Designing a minibinder against peptide chain release factor 2

The target is peptide chain release factor 2 from Sphingobacteriales, possibly a single domain of it: MTYKEQYLYLKQKTADSYNLWIKAQNQLASDEDGFLNEQLWDNLEFSASDLQKSQNEFNKFCSIIRKGKFSAHDILGEQQACA

The starting binder has 72 residues: MNKKDEEELELERLDEALKKLREKLKAVVEATKSGGLDVDTPDPRAEFSRIRRERREIVRKKREVLRRLARD

The two are predicted to dock like this:
């Protein structure tokens, strides 16, 4: 797997997590019974936690790319030789 | 003074508080959708948690009032 492929995977995973979080918000906001439904609130908190994990993973990967100056076509796990 | 009337008035105050809190939730949801994750206001995740805590407290108080009314 290349750095470009991993970047696109993590970007999409984060976008999917964000969309699930927005969906959970809409369910709570659109229905008076939803506002009082503890399961919908649990789902909101779960999706927010999942989004945080996905964003953290994506941000860490982007930081690694920036610091390592890797090409998009380089293979994951191949590090620049250190002295 | 009629204590039953006082409890019913308290129920109305609590229902109004829930209505206002639900409107606040709607506003946070719209702000999140319009601004994504980059807003100048307080962290929307923290705001959702605060709204949930306030909702639980209002629901608890409402249940106490209803319990007292049911015992009469």
């Amino acid at each position: 797997m290349t750095y470009k492929e991993q970047y696109l995977y993590l970007k999409q995973k984060t976008a999917d997590s964000y969309n699930l979080w927005i969906k959970a918000q809409n369910q709570l906001a659109s229905d008076e019974d939803g506002f009082l439904n503890e399961q919908l609130w649990d789902n909101l908190e779960f999706s927010a936690s999942d989004l945080q994990k996905s964003q953290n993973e994506f941000n860490k990967f982007c930081s690694i790319i920036r610091k390592g100056k890797f090409s998009a076509h380089d293979i994951l796990g191949e590090q620049q030789a250190c002295a | 003074m009629n204590k039953k009337d006082e409890e019913e008035l308290e129920l109305e105050r609590l229902d109004e508080a829930l209505k206002k809190l639900r409107e606040k939730l709607k506003a946070v949801v719209e702000a999140t959708k319009s601004g994504g994750l980059d807003v100048d206001t307080p962290d929307p995740r923290a705001e959702f948690s605060r709204i949930r805590r306030e909702r639980r407290e209002i629901v608890r108080k409402k249940r106490e009032v209803l319990r007292r009314l049911a015992r009469d």

The site is largely helical. The target's Trp21, Leu28, Phe35, Trp41 and Leu44 offer a hydrophobic surface, with polar Gln25 and Asn26 and acidic Glu38, Asp42 and Glu45 nearby. The binder meets it with two helices joined by a loop. All structures and binding outcomes here are computed rather than measured. Each candidate makes several changes to the baseline, the best binder so far, so explanations for individual changes are inferences.

Is the candidate with leucine 37 to tyrosine, arginine 45 to lysine, phenylalanine 48 to tyrosine and arginine 52 to valine worse at binding than the starting baseline? Yes, it is predicted to be far worse, with no reliable placement. Valine cannot replace the salt bridges from binder Arg52 to target Glu38, Asp42 and Glu45, which may contribute.

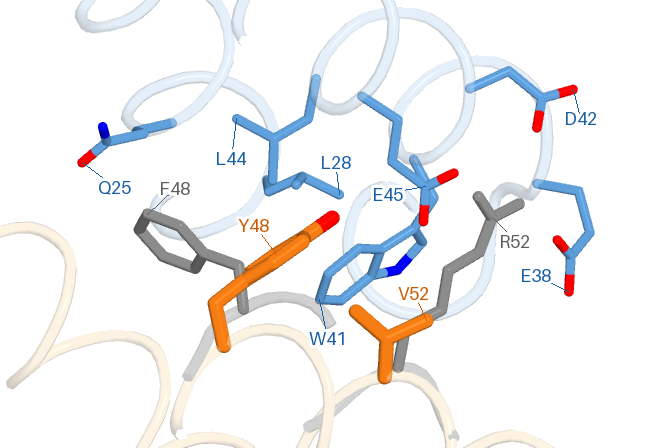
Phenylalanine 48 to tyrosine and arginine 52 to valine are overlaid on the baseline pose, with old side chains gray, new ones orange and target residues, including Glu38, Trp41 and Leu44, blue. Only one of the repeated predictions is pictured each time, with dashes for its possible hydrogen bonds; the text follows the consensus of the predictions, so the two can differ.

Does the candidate with lysine 33 to glutamate, leucine 37 to tyrosine, phenylalanine 48 to glutamine and arginine 52 to asparagine hold the target more tightly? Seemingly not; its predicted grip loosens. Binder Gln48 hydrogen-bonds to target Trp21 and Gln25, where a ring packed before, and binder Asn52 keeps only the contact with target Trp41. The new bonds apparently cannot repay the lost packing and charge pairing.

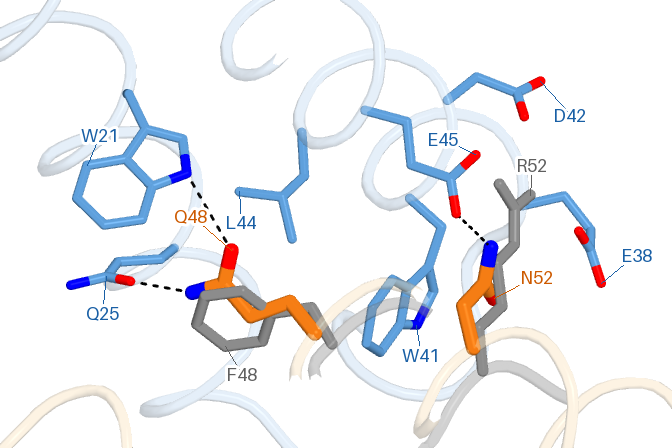
Phenylalanine 48 to glutamine and arginine 52 to asparagine appear with target Trp21, Gln25 and Trp41.

Would swapping the baseline for valine 29 to isoleucine, phenylalanine 48 to histidine and arginine 52 to leucine improve the binder? No, a large setback is predicted, and the pose is uncertain. Plausibly, histidine is too polar for the target's hydrophobic surface, while leucine offers its acidic patch no charge.

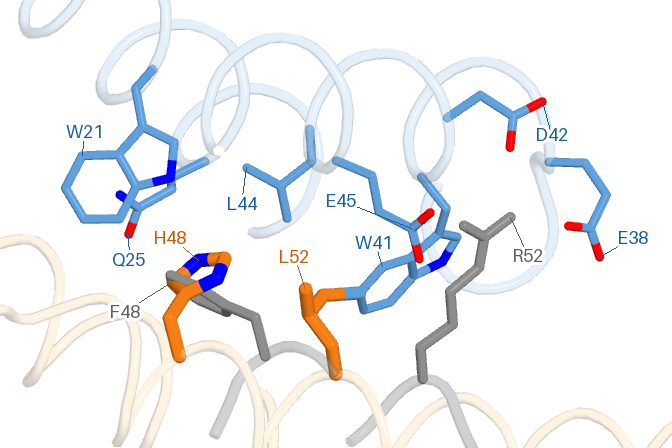
Arginine 52 to leucine and phenylalanine 48 to histidine appear with target Trp21, Trp41 and Glu45.

Is the candidate with leucine 18 to phenylalanine, lysine 26 to glutamate, leucine 37 to glutamate and arginine 56 to lysine worse at binding the target than the baseline? Yes, it is computed to be worse. Binder Phe18 gains packing against target Phe35 and Leu36, but the binder's loop leaves target Tyr18, and its position 56 loses the salt bridge to target Glu38. Lysine keeps the charge but may lack arginine's reach.

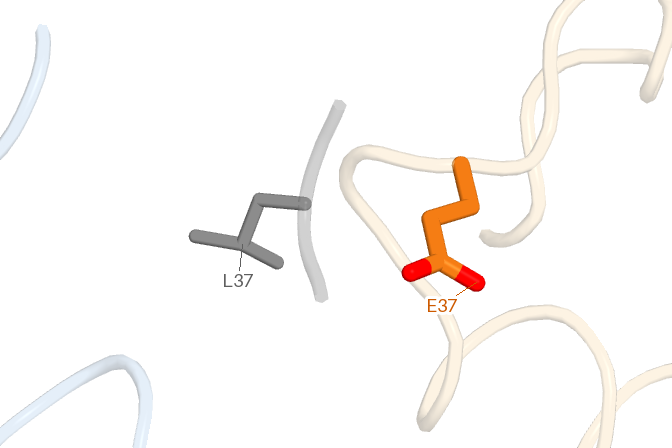
Leucine 37 to glutamate is shown with the baseline overlaid on the new pose and no target residue near enough to draw.

What is the effect on binding of arginine 22 to leucine, lysine 33 to glutamine and leucine 37 to serine? Positive, by prediction, and this candidate becomes the baseline. On the binder's first helix, Leu22 still lies against target Glu32 and Phe35, and its nonpolar side chain may suit that ring better. Binder Gln33 keeps the hydrogen bond to target Asn26 and adds one to target Gln25, as an amide can both donate and accept. Binder Ser37 gives up target Tyr18, so that contact seems dispensable.

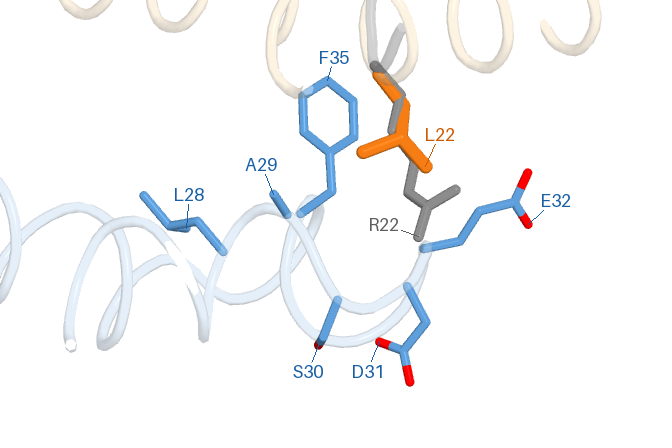
Arginine 22 to leucine appears with target Leu28, Glu32 and Phe35.

Do valine 29 to threonine, arginine 45 to tyrosine and arginine 55 to leucine reduce affinity? Yes, predicted affinity falls sharply, and no dependable pose emerges. In the baseline's second helix, Arg55 rests on target Phe35, Leu36 and Trp41 while pairing with target Glu38. Leucine could supply only the nonpolar part of that role.

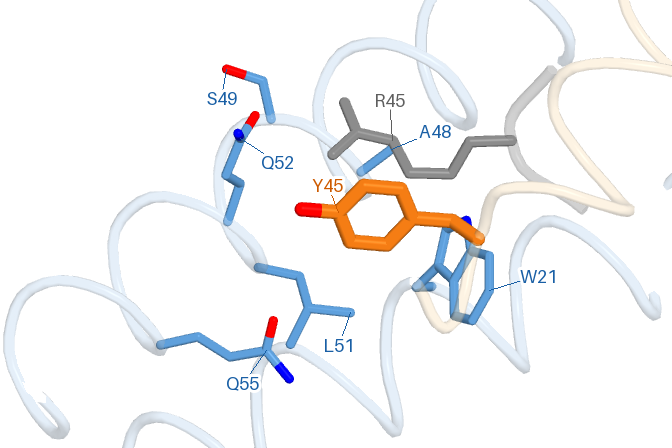
Arginine 45 to tyrosine appears with target Trp21, Ala48 and Gln52.

Is the candidate with lysine 26 to phenylalanine, arginine 45 to serine and isoleucine 51 to valine a worse binder than the baseline? Yes, far worse in the prediction. Binder positions 26 and 51 keep their partners, target Ala29 and Trp41. The binder's short Ser45, however, only grazes target Ala48 and loses the hydrogen bond to target Gln52, making it the likeliest cause.

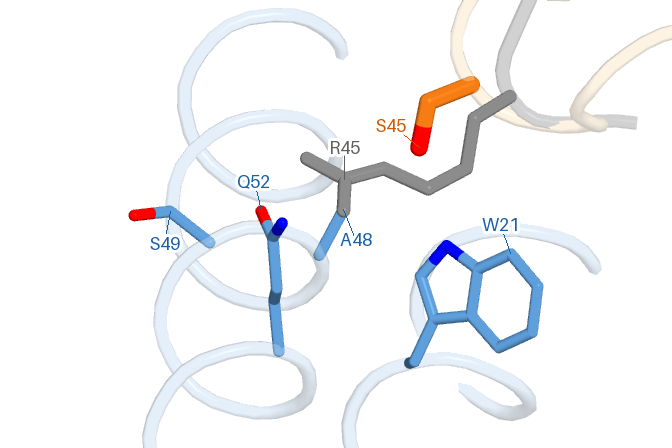
Arginine 45 to serine appears with target Ala48, Ser49 and Gln52.

Does the candidate with leucine 18 to glutamine, leucine 22 to tyrosine, arginine 45 to tyrosine and arginine 55 to glutamine hold on more tightly? Seemingly not; its modelled grip loosens greatly. The baseline's Leu18, Leu22 and Arg55 together cover target Phe35 and Leu36. Disturbing that cover may be costly, though the new pose is too uncertain to tell.

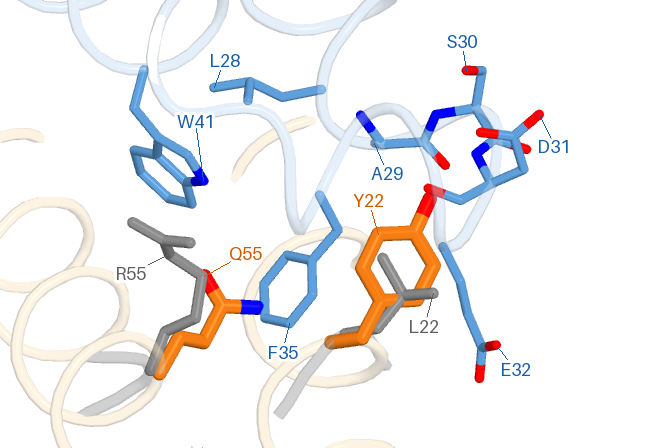
Leucine 22 to tyrosine and arginine 55 to glutamine are overlaid on the baseline pose near target Glu32, Phe35 and Trp41.

Would adopting leucine 18 to phenylalanine, lysine 26 to arginine, glutamine 33 to alanine and isoleucine 51 to valine improve on the baseline? No, it is a major predicted setback. Binder Ala33 cannot keep the hydrogen bonds to target Gln25 and Asn26, and binder position 18 moves from target Leu36 to Phe35 and Trp41. The whole binder shifts, perhaps because it loses a polar anchor while gaining bulk.

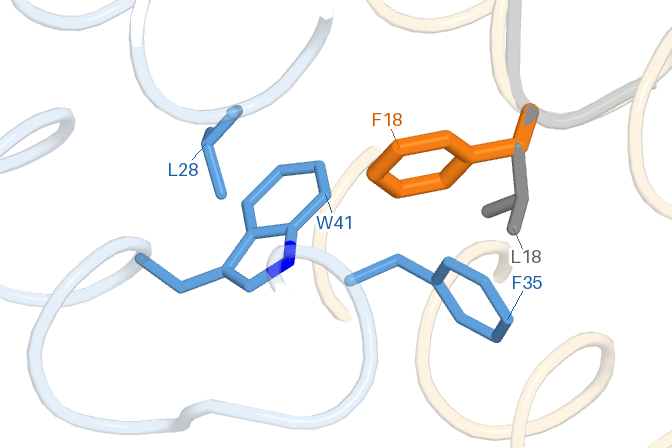
Leucine 18 to phenylalanine appears near target Leu28, Phe35 and Trp41, with the baseline overlaid on the new pose.

Is the candidate with lysine 19 to asparagine, glutamine 33 to leucine, arginine 52 to tryptophan and arginine 55 to isoleucine worse at binding the target? Yes, it is expected to be much worse. The binder docks differently, with its Trp52 against target Trp21, Trp41, Leu44 and Ala48, and its Ile55 without a lasting partner. The lost salt bridges and hydrogen bonds probably help set the baseline's orientation.

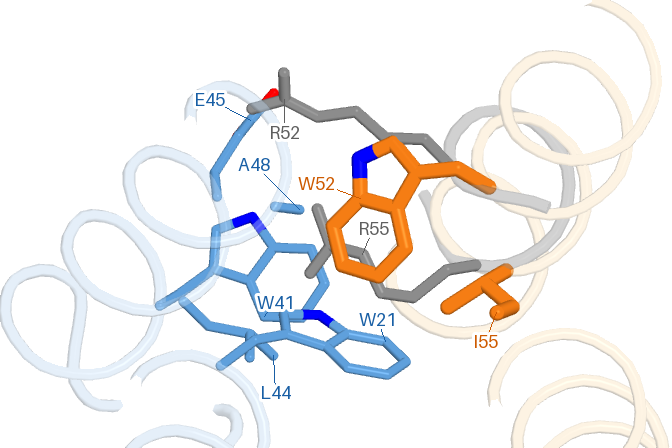
Arginine 52 to tryptophan and arginine 55 to isoleucine appear with target Trp21 and Trp41, the baseline overlaid on the new pose.

What is the effect on binding of leucine 18 to lysine, leucine 22 to tyrosine, arginine 45 to glutamate and arginine 52 to lysine? Strongly negative, as computed. Binder Tyr22 gains hydrogen bonds to the target backbone at Ala29 and Asp31, and binder Glu45 bonds to target Trp21 instead of Gln52. Binder Lys52 pairs with target Glu45 but loses target Glu38 and Asp42, suggesting that charge alone cannot replace arginine's broad, forked tip.

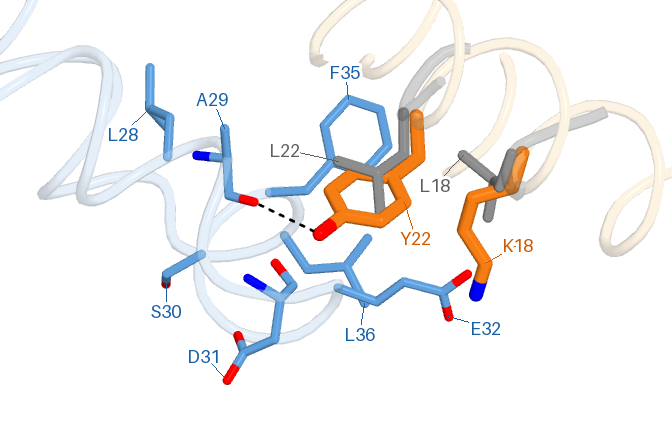
Leucine 22 to tyrosine and leucine 18 to lysine appear with target Ala29, Asp31 and Phe35.

Do leucine 22 to phenylalanine, lysine 26 to alanine, phenylalanine 48 to leucine and arginine 52 to valine reduce affinity? Yes, modelled affinity drops steeply, leaving no trustworthy pose. Removing both the ring that meets target Trp21 and the charge that meets the acidic patch is a plausible reason.

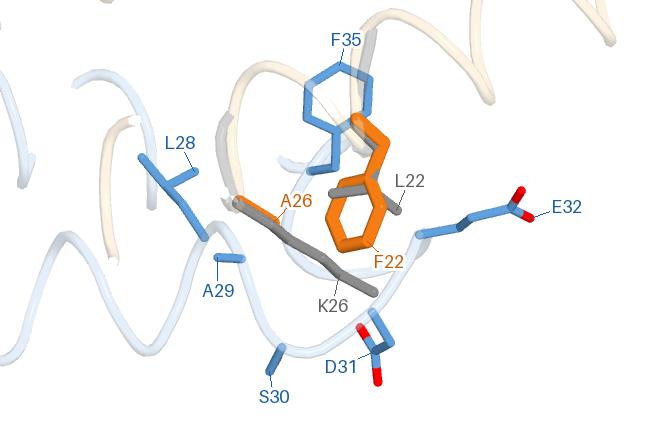
Leucine 22 to phenylalanine and lysine 26 to alanine are overlaid on the baseline pose near target Ala29, Glu32 and Phe35.

Is the candidate with leucine 25 to arginine, valine 29 to leucine, threonine 32 to phenylalanine and proline 44 to lysine worse at binding than the baseline? Yes, far worse by prediction, and its placement is unresolved. The baseline's Leu25 sits among target Leu28, Ala29, Phe35 and Trp41, probably a poor place for a charge. Larger side chains at binder positions 29 and 32 may also crowd target Gln25 and Trp21.

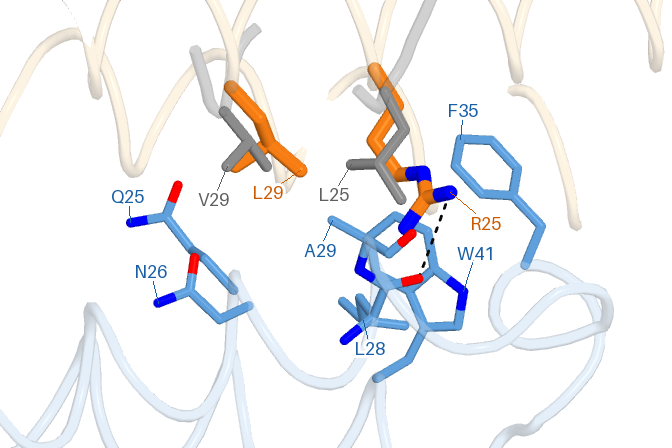
Leucine 25 to arginine and valine 29 to leucine appear with target Gln25, Leu28, Phe35 and Trp41.

Does the candidate with lysine 19 to arginine, leucine 25 to phenylalanine, lysine 26 to arginine and aspartate 38 to proline hold the target more tightly? Seemingly yes; its predicted grip tightens, and it becomes the baseline. Binder Phe25 keeps leucine's hydrophobic partners and may fill the space more fully. Binder Arg26 adds hydrogen bonds to the target backbone at Ala29 and Ser30, although the same change does not form them in the earlier, shifted candidate. The binder's Arg19 only brushes target Glu32, and its loop residue Pro38 makes no lasting contact.

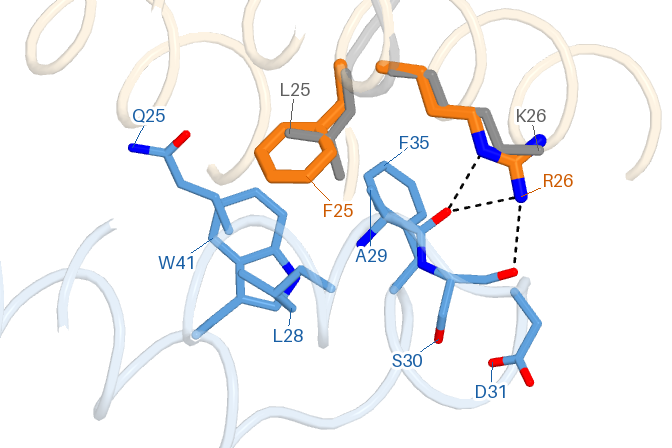
Leucine 25 to phenylalanine and lysine 26 to arginine appear with target Ala29, Ser30, Phe35 and Trp41.

Would trading the baseline for glycine 35 to lysine, threonine 41 to serine, phenylalanine 48 to methionine and arginine 55 to glutamine improve the binder? No, a setback is predicted. The loop changes have little contact with the target. Binder Met48 loses the ring's packing against target Trp21, Gln25 and Leu44, while binder Gln55 leaves target Phe35 and holds target Glu38 by a hydrogen bond instead of a salt bridge. These helix changes are the likelier causes.

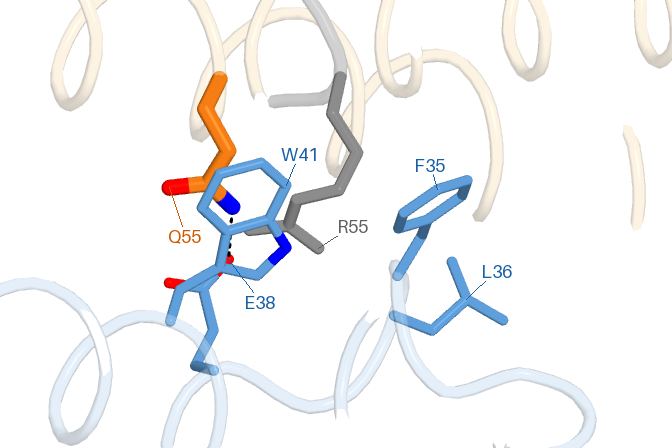
Arginine 55 to glutamine appears with target Phe35, Glu38 and Trp41.

Is the candidate with arginine 19 to tyrosine, arginine 26 to isoleucine, proline 44 to alanine and arginine 55 to methionine worse at binding the target? Yes, it is computed to be much worse. Binder Tyr19 gains contact with target Ala29 and Phe35, but binder Ile26 loses the bonds to the target backbone, and binder Met55 retains only target Trp41. Binder positions 44 and 48 also come away from target Trp21, so the losses span both helices.

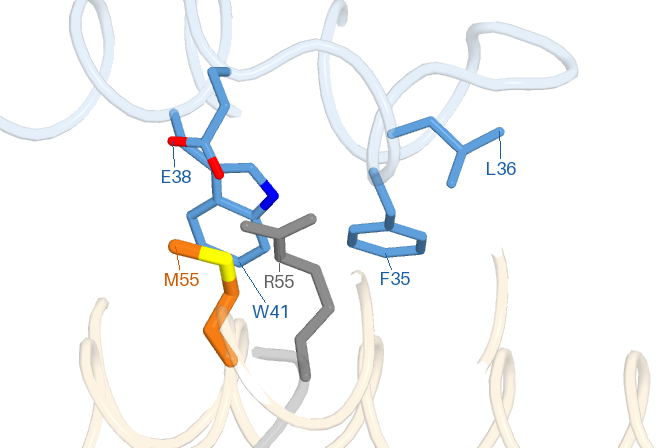
Arginine 55 to methionine appears with target Leu36, Glu38 and Trp41.

What is the effect on binding of leucine 18 to phenylalanine, leucine 22 to valine and arginine 52 to glutamate? Strongly negative, by prediction. Binder Glu52 puts a negative charge beside target Glu38, Asp42 and Glu45, and binder Arg56 loses its salt bridge too. Repulsion probably outweighs the wider packing of binder Phe18, while the binder's smaller Val22 gives up target Glu32.

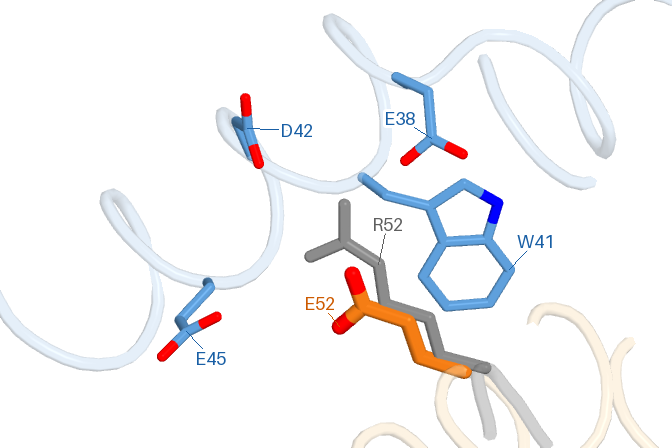
Arginine 52 to glutamate appears with target Glu38, Asp42 and Glu45.

Do proline 44 to threonine, phenylalanine 48 to methionine and arginine 55 to phenylalanine reduce affinity? Yes, expected affinity decreases greatly, and the binder cannot be placed reliably. The baseline's Pro44 and Phe48 both rest against target Trp21, and its Arg55 pairs with target Glu38 and bonds to the target backbone at Leu36. A phenylalanine side chain can make neither polar contact, and methionine lacks the flat ring that meets target Trp21. Both losses may contribute, though there are no dependable new contacts to confirm this.

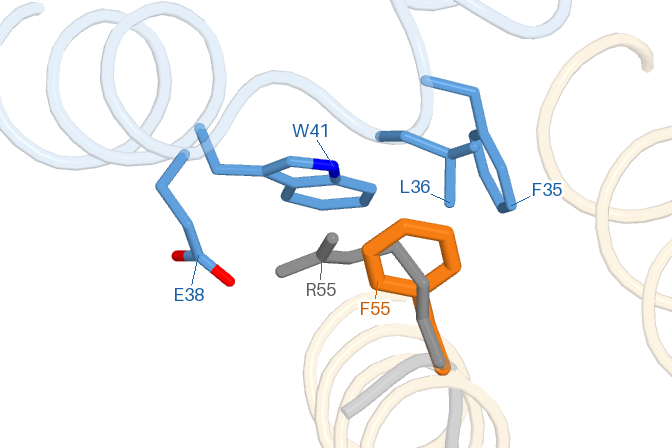
Arginine 55 to phenylalanine is overlaid on the baseline pose near target Phe35, Leu36, Glu38 and Trp41.

Is the candidate with leucine 22 to tryptophan, phenylalanine 48 to asparagine, arginine 52 to methionine and valine 59 to phenylalanine worse at binding than the baseline? Yes, it is predicted to be far worse. Binder Trp22 spreads over target Leu28, Ala29, Gly34 and Phe35, possibly displacing binder Phe25, which loses its contact with target Phe35. Binder Asn48 keeps only target Leu44, and binder Met52 preserves arginine's packing without its salt bridges.

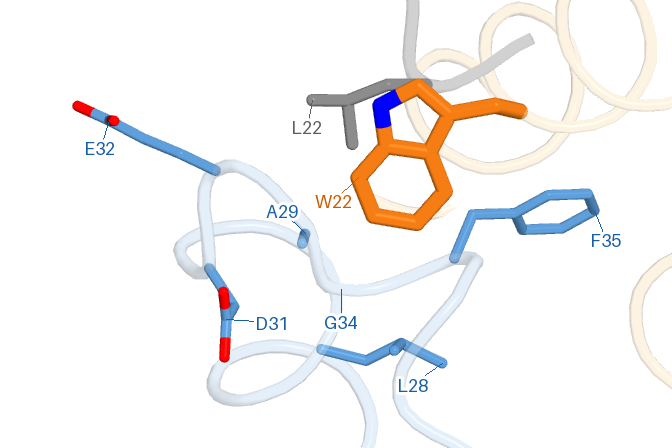
Leucine 22 to tryptophan appears with target Leu28, Ala29, Gly34 and Phe35.

The best design by prediction combines arginine 22 to leucine, lysine 33 to glutamine and leucine 37 to serine with lysine 19 to arginine, leucine 25 to phenylalanine, lysine 26 to arginine and aspartate 38 to proline. Its sequence is: MNKKDEEELELERLDEALRKLLEKFRAVVEATQSGGSPVDTPDPRAEFSRIRRERREIVRKKREVLRRLARD

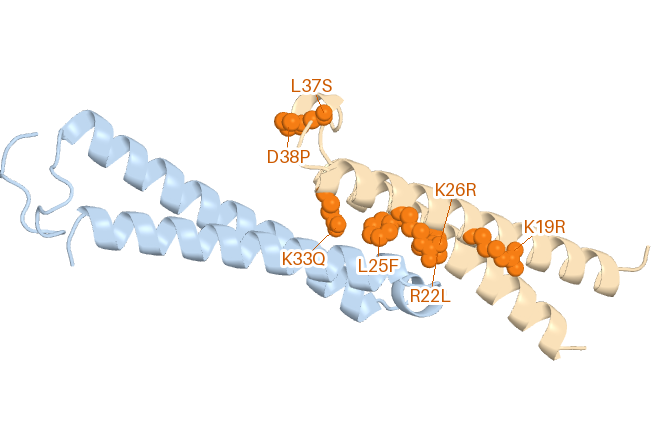
The final complex has the target in pale blue and the binder in pale orange, with side chains that differ from the start as orange spheres.

On the binder's first helix, the predictions favor hydrophobic Leu18, Leu21, Leu22 and Phe25 around the target's Phe35 and its neighbors. They also favor compact side chains at 29 and 32, an arginine at 26 that reaches the target backbone, and a glutamine at 33 that bonds to target Gln25 and Asn26. Since the changes arrive in groups, none earns the credit alone.

On the second helix, the predictions favor phenylalanine at 48 against target Trp21 and Leu44, and arginine at 45 reaching toward target Ala48. Arginines at 52, 55 and 56 complement the acidic patch, with 52 and 55 also lying against target Trp41. Every candidate that replaces binder residue 45, 48, 52 or 55 fares worse, whereas the loop appears more forgiving. The predictions argue against neutral or negative side chains facing the acidic patch, lysine as a stand-in for these arginines, a charge at position 25, and extra hydrophobic bulk gained at the cost of salt bridges and hydrogen bonds.